The target was hydroxymyristoyl-ACP dehydratase from Pandoraea.

Target sequence: MTHDATAGGARYAVRDVVRSDHGAIPGHFPEQPVVPAVVILERVMSALAAWNAGARVVHIDHAKFMHVLRPDQAFTITLAREDDAHLRFECTDDDGTRVAAGKCIVQGLAL

Starting binder sequence: SEEERRELYRETFEVEARILARIVLEMTGDPEAAEELLAELRANEERLYRGYKPDRPDLEDLGEPVEIEVGPVRVRLYPNGDVEIEYVR

Co-folded model of the target and the binder:
């Protein structure tokens, strides 16, 4: 018996983009739009749900936001399993610049 | 205008506050904690707006945050929308 080649292993990555018409953009900032940190976190949690439908984030440790992300700028969310209950997330833009990173405690991570 | 800027901030803040409350709901499984966070955020919206600097979106000076503890989670929200979330036991 071999593992499914399309099943996630210890890592998962997905590209995403926050469009300029997102409701959290207008006040951030009228002439220089940026994506707020809470939207990035929401997208990280959505990526986890796509990777492991039964998994749920129950704690976020050491979430940091290090670089501005603009609307319509593509970014990659990478999730990496550290053990049965811990995973790390990282968001990077196409230039490889780290936008956000953190660690999570999750339930239901059965891989 | 200043009135338009104020209203844009108010509307954007409401979206951010609801997202943050949903994140805390998912983290804690506690609807009352999420409702308390949302109420505390709304109560501090004007204070956060005082530190709002729309001309400097990439500043190293984030301004004074509002810090709210709900259950095992501490949330800091900054005037420009940056956030810190940590588990405090």
């Amino acid at each position: 018996m071999t593992h499914d080649a399309t099943a996630g292993g210890a890592r998962y990555a997905v590209r995403d983009v926050v469009r300029s018409d997102h409701g959290a953009i207008p006040g951030h900032f009228p002439e220089q739009p940026v994506v707020p940190a809470v939207v990035i976190l929401e997208r990280v949690m959505s990526a986890l749900a796509a990777w492991n439908a039964g998994a749920r984030v129950v704690h976020i440790d050491h979430a940091k936001f290090m670089h501005v992300l603009r609307p319509d700028q593509a970014f990659t969310i990478t999730l990496a399993r550290e053990d049965d209950a811990h995973l790390r997330f990282e968001c990077t833009d196409d230039d490889g610049t780290r936008v956000a990173a953190g660690k999570c405690i999750v339930q239901g991570l059965a891989l | 205008s200043e009135e338009e800027r104020r209203e844009l901030y108010r509307e954007t803040f409401e979206v951010e506050a609801r997202i943050l409350a949903r994140i805390v709901l998912e983290m804690t499984g506690d609807p009352e904690a999420a409702e308390e966070l949302l109420a505390e955020l709304r109560a501090n919206e004007e204070r956060l707006y005082r530190g709002y600097k729309p001309d400097r979106p990439d500043l190293e000076d984030l301004g004074e945050p509002v810090e709210i503890e709900v259950g095992p989670v501490r949330v800091r929200l900054y005037p420009n929308g940056d956030v810190e979330i940590e588990y405090v036991r």

All structures and binding outcomes described here were computed, and none was tested by experiment.

## Mutant 1

Glu26Asp/Met27Asn/Tyr87Arg was predicted to be detrimental to binding. In the binder's first helix, the shorter Asp26 lost the glutamate's packing against target Met45. Asn27 stayed against target His59 and Ile60 and hydrogen-bonded to their backbone, while Arg87, in the third strand, gave up the tyrosine's packing on target His59. The new polar bonds may not have repaid the lost nonpolar contact, and the starting design remained the running best.

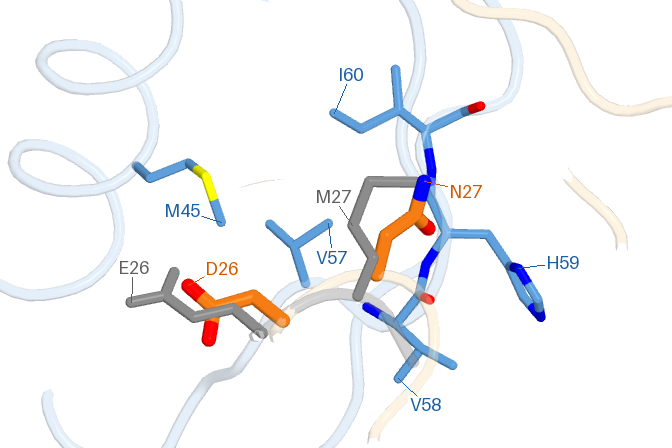
Met27Asn and Glu26Asp near target Met45 and Val57 to Ile60, with old side chains gray, new ones orange and target residues blue. Here and below, any dashes link polar atoms that lie close in one sampled model; the text follows the consensus of the predictions, so the two can differ.

## Mutant 2

The complex bearing Leu8Val/Glu26Gln/Tyr52Leu was likely looser, by prediction, than that of the running best. Binder Val8 packed on target Pro26, and Gln26 preserved the contact with target Met45. In a binder loop, Leu52 still lay against target Phe29 but, lacking a hydroxyl, lost the hydrogen bond to the backbone of target Gly27. Binder Pro57 and Asn80 also lost contacts with that target loop, so poorer seating there was a possible cause.

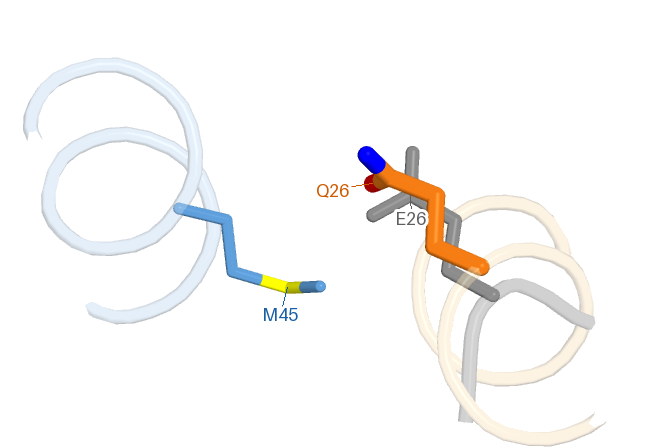
Glu26Gln beside target Met45.

## Mutant 3

The model indicated that Leu8Arg/Glu26Leu/Pro57Val greatly weakened the interface. No reliable bound arrangement emerged, so the new contacts were unknown. Previously, binder Glu26 had rested on target Met45 and Pro57 on target Phe29 and Gln32, while Leu8 had only grazed the target. Removing the proline may have loosened its loop, but no substitution could be singled out.

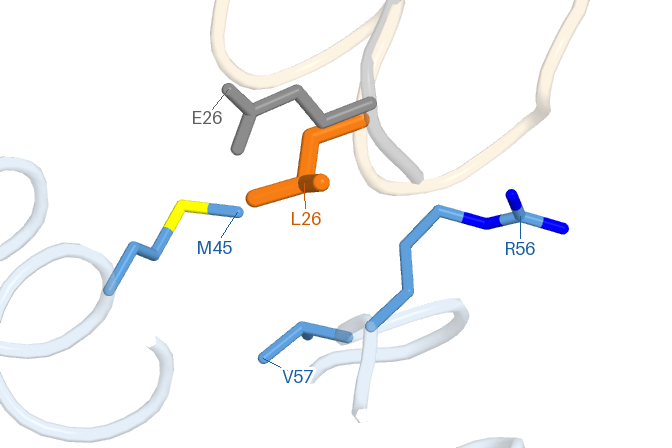
Glu26Leu, laid onto the earlier design's pose, with target Met45, Arg56 and Val57.

## Mutant 4

Leu20Tyr/Tyr52Gly/Glu84Arg was modeled next, and it appeared to enhance binding. Binder Tyr20 packed on target Val38 as the leucine had, and Gly52 abandoned the tyrosine's contacts with target Gly27 and Phe29. In the third strand, Glu84 had made no lasting contact, whereas Arg84 packed on target Asp61 and His62 and hydrogen-bonded to the Asp61 backbone. Nearby, binder Asp82 engaged target His62 and Lys64.

A firmer hold along this target edge may have outweighed the losses at the loop, although the credit could not be divided. All three substitutions entered the running best.

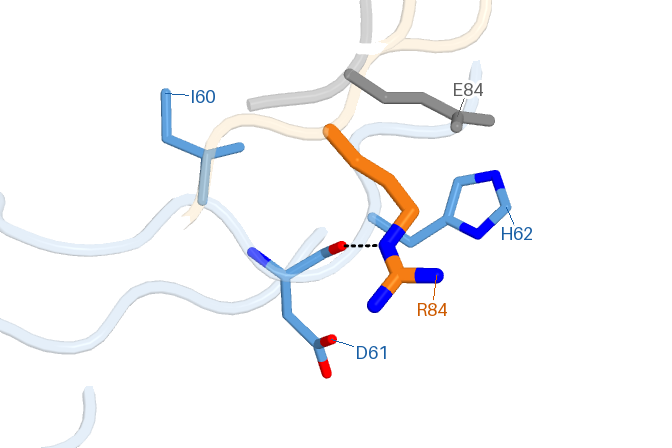
Glu84Arg, with the old binder laid onto the new pose, beside target Ile60, Asp61 and His62.

## Mutant 5

Applied to the running best, Arg5Lys/Tyr78Ile/Ile85Tyr disfavored predicted binding. Binder residue 5 still packed on target Pro30, and residue 78 had no stable target contact in either form. Binder Ile85 had packed on target Ile60 and paired with it backbone to backbone, but Tyr85 merely brushed target Ala63 and Phe65, and the binder shifted. The aromatic ring was perhaps too bulky to let the strands pair.

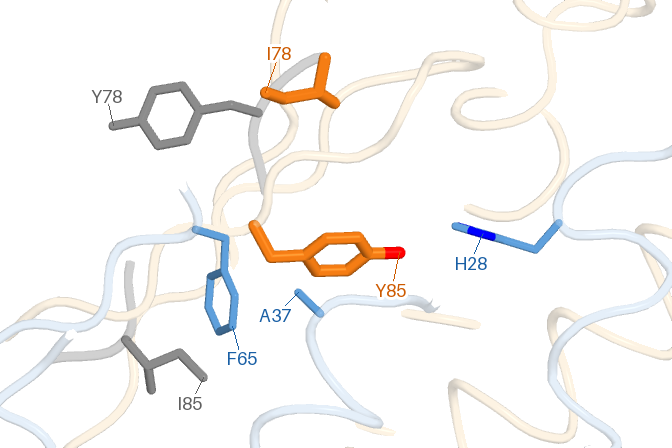
Ile85Tyr and Tyr78Ile, with the old binder laid onto the new pose, near target His28, Ala37 and Phe65.

## Mutant 6

Tyr87Arg alone was predicted to be beneficial. The binder's tyrosine had hydrogen-bonded to target Arg56 and packed on target Val58. The arginine instead used its backbone to bond to target His59, plausibly extending the strand pairing, and the distant binder Arg5 gained a salt bridge to target Glu31. The substitution was carried forward. It had also been present in mutant 1, where its companions or the different background may have masked its value.

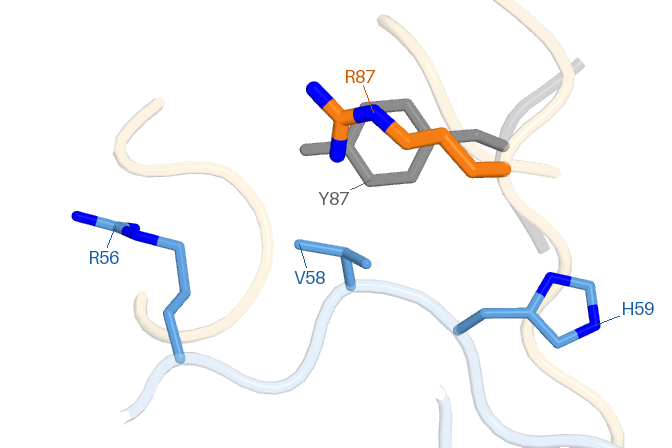
Tyr87Arg beside target Arg56, Val58 and His59.

## Mutant 7

With Glu16Arg/Glu26Arg/Ile85Gln, the modeled complex was likely far looser than with the running best. Binder Arg16 retained the packing on target Pro36 and Val38 but lost the glutamate's hydrogen bond to target His28, and Arg26 settled on target Met45. Gln85 still touched target Ile60, but the backbone pairing was lost, as was the hold of binder Asp82 on target His62 and Lys64. A polar residue at 85 may have unsettled the strand.

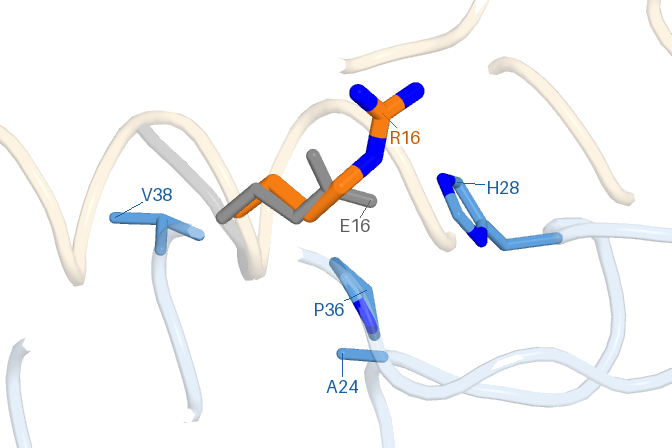
Glu16Arg among target Ala24, His28, Pro36 and Val38.

## Mutant 8

According to the model, Glu16Arg/Arg50Glu/Glu86Arg severely weakened the interface. Binder Arg16 again packed on target His28 without a hydrogen bond, and Arg86 scarcely reached target His59, on which the glutamate had packed. Binder residue 50 made no persistent target contact before or after. These modest changes did not account for so large a loss.

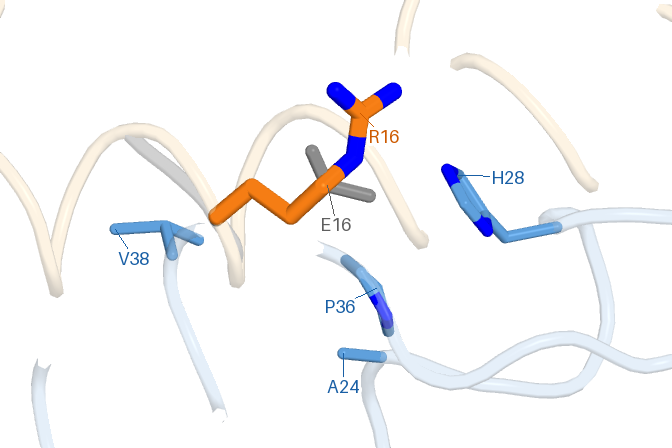
Glu16Arg with target Ala24, His28, Pro36 and Val38.

## Mutant 9

Glu16Arg was then modeled by itself, and it appeared to leave binding about the same. The hydrogen bond to target His28 disappeared, but the long aliphatic stem of the binder's arginine kept the packing on target Pro36 and Val38. Packing therefore seemed more important than charge here, and this substitution alone could not explain mutants 7 and 8. It was not retained.

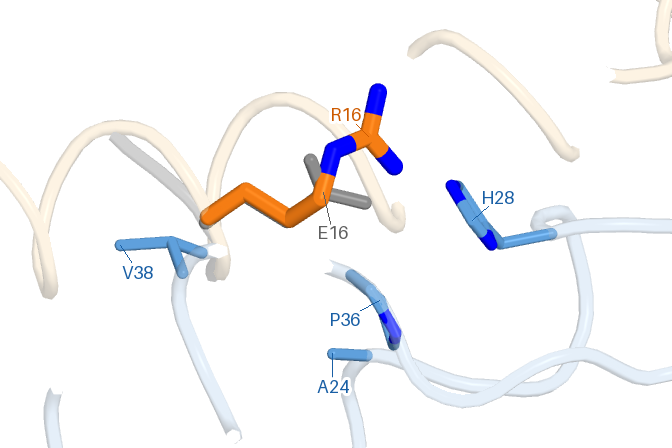
The single substitution Glu16Arg near target Ala24, His28, Pro36 and Val38.

## Mutant 10

On the running best, Met27Gln/Arg56Tyr/Glu86Gln strongly disfavored computed binding. Binder Met27 had covered target Val57 through Ile60, whereas Gln27 no longer reached His59 or Ile60. Binder Tyr56 gained packing on target Gln32 and Arg70, and Gln86 stayed on target His59. Elsewhere, binder Ile23 left target Leu41, and Asp82 lost its bond to target His62. As in mutant 1, an amide seemed a poor replacement for the nonpolar methionine, though neither change was tested alone.

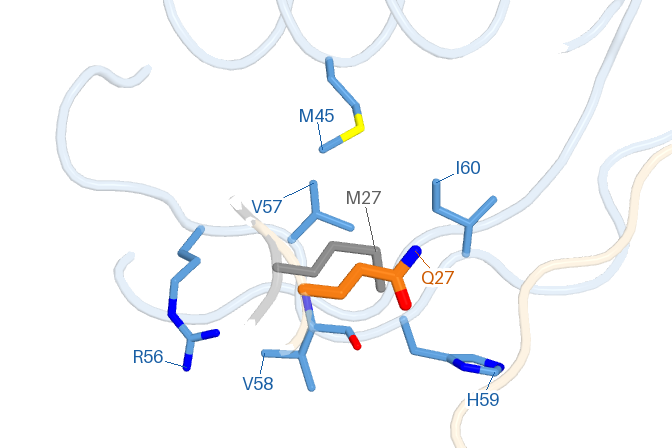
Met27Gln with target Met45 and Arg56 to Ile60.

## Mutant 11

Ile23Val was predicted to be highly detrimental. The isoleucine, in the binder's first helix, had packed on target Leu41, while the valine touched target Met45 instead. Only a methylene group separated the two side chains, which suggested that reaching Leu41 was important and that contact with Met45 could not replace it.

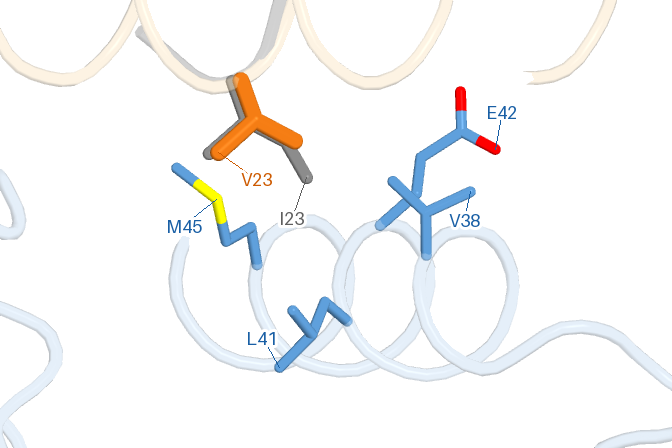
Ile23Val facing target Val38, Leu41, Glu42 and Met45.

## Mutant 12

The predicted complex bearing Arg50Glu was likely much looser than that of the running best. Neither side chain at this binder loop position held the target, yet binder Ile23 lost target Leu41, Met27 lost target Ile60, and Asp82 lost its bond to target His62. The effect was presumably indirect, perhaps through the binder's own fold or charge balance. It could also have explained much of the loss in mutant 8.

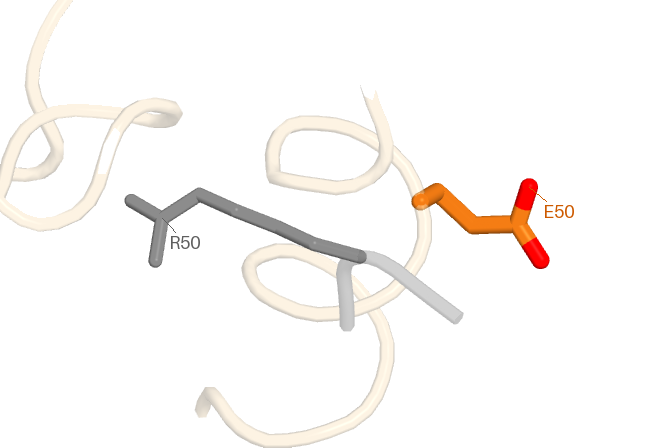
Arg50Glu, with the old binder laid onto the new pose and no target residue close enough to be drawn.

## Mutant 13

In the model, Glu16His/Lys53Pro/Arg84Asp left the interface about as strong as before. Binder His16 kept the packing on target Pro36 and Val38 and hydrogen-bonded to the backbone of target Ala24. Pro53 packed on target Phe29 and Gln32, where the lysine had hardly made contact. Asp84 bonded to the backbone of target His62 but brought like charge close to target Asp61. Gains and costs may have canceled, and the running best was unchanged.

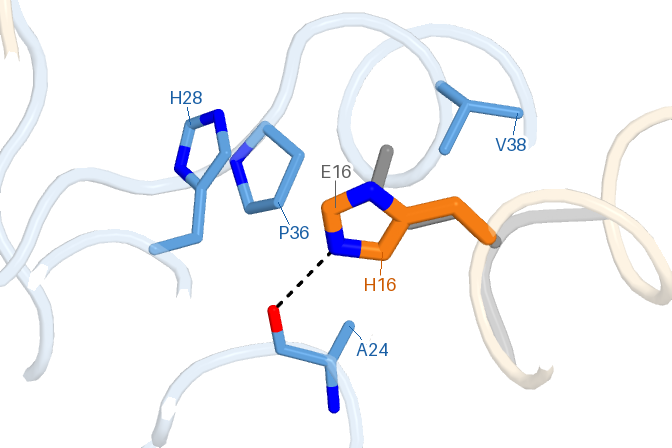
Glu16His among target Ala24, His28, Pro36 and Val38.

## Mutant 14

When Arg5Lys was modeled alone, binding appeared essentially unaffected. The binder's arginine had formed a salt bridge with target Glu31, whereas the lysine packed on target Pro30. That bridge, probably exposed to solvent, seemed to contribute little, and Arg5 was kept.

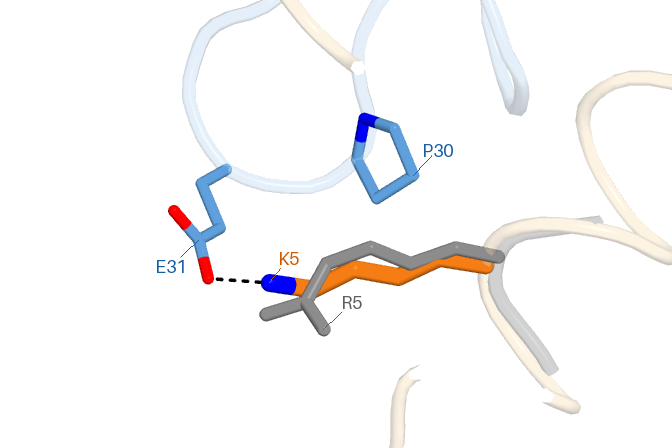
Arg5Lys beside target Pro30 and Glu31.

## Mutant 15

Applied to the running best, Arg84Val was predicted to be binding-neutral. Valine, which suits a strand, packed on target His62 as the binder's arginine had, although binder Glu86 and Arg87 lost their contacts with target His59. Positive charge at 84 thus seemed unnecessary, in keeping with mutant 13. The substitution was not adopted.

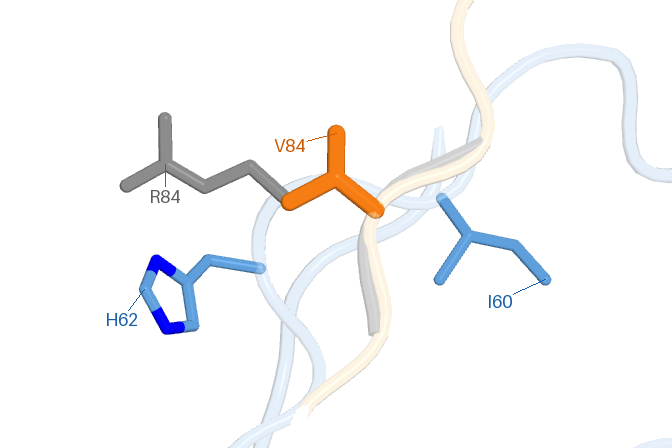
Arg84Val beside target Ile60 and His62.

## Mutant 16

For predicted binding, Tyr20Ile was markedly detrimental. Both binder side chains packed on target Val38, but with isoleucine, binder Ile23 moved from target Leu41 to Met45, and Asp82 lost its packing on target His62 and Lys64. The smaller, beta-branched residue may have altered how the helix sat against the target and the binder's own strands.

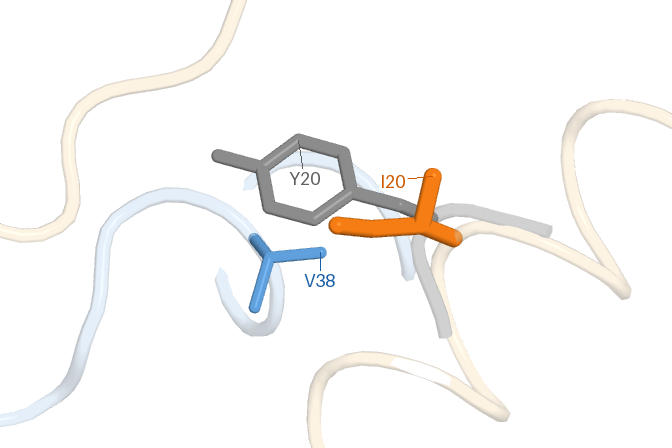
Tyr20Ile against target Val38.

## The final design

The best design overall was mutant 6, which carried Leu20Tyr/Tyr52Gly/Glu84Arg/Tyr87Arg. Its interface was modeled with confidence, and its predicted binding was far better than that of the starting design.

Final binder sequence: SEEERRELYRETFEVEARIYARIVLEMTGDPEAAEELLAELRANEERLYRGGKPDRPDLEDLGEPVEIEVGPVRVRLYPNGDVRIERVR

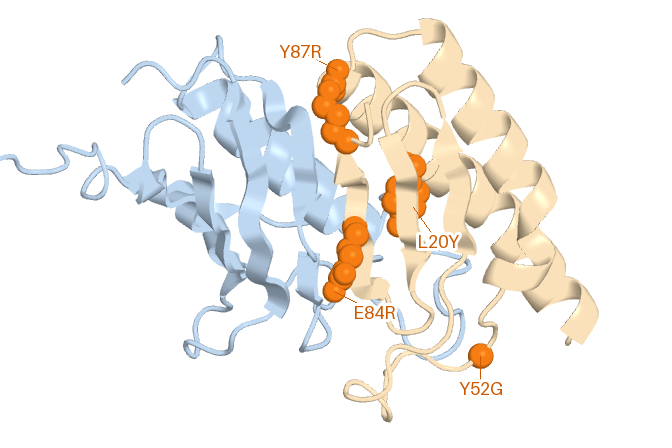
The whole final complex, with the target pale blue, the binder pale orange and side chains that differ from the start as orange spheres.

The predictions favored a binder that laid a helix across target Val38 and Leu41 and paired a strand with target His59 through Ala63. On the helix, they preferred tyrosine to isoleucine at 20, an isoleucine long enough to reach target Leu41 at 23, and, less certainly, nonpolar methionine at 27 against target Val57 through Ile60. On the strand, the favored designs had Ile85 against target Ile60, Asp82 engaging target His62 and Lys64, and arginine rather than tyrosine at 87. Binder positions 5, 16 and 84 tolerated other side chains that still packed on the target.

The changes most clearly disfavored were shortening binder Ile23, putting isoleucine at 20, and reversing the charge of Arg50 despite its lack of target contact. Aromatic or polar replacements for Ile85 and amides at 27 also accompanied predicted losses, though only in combined mutants.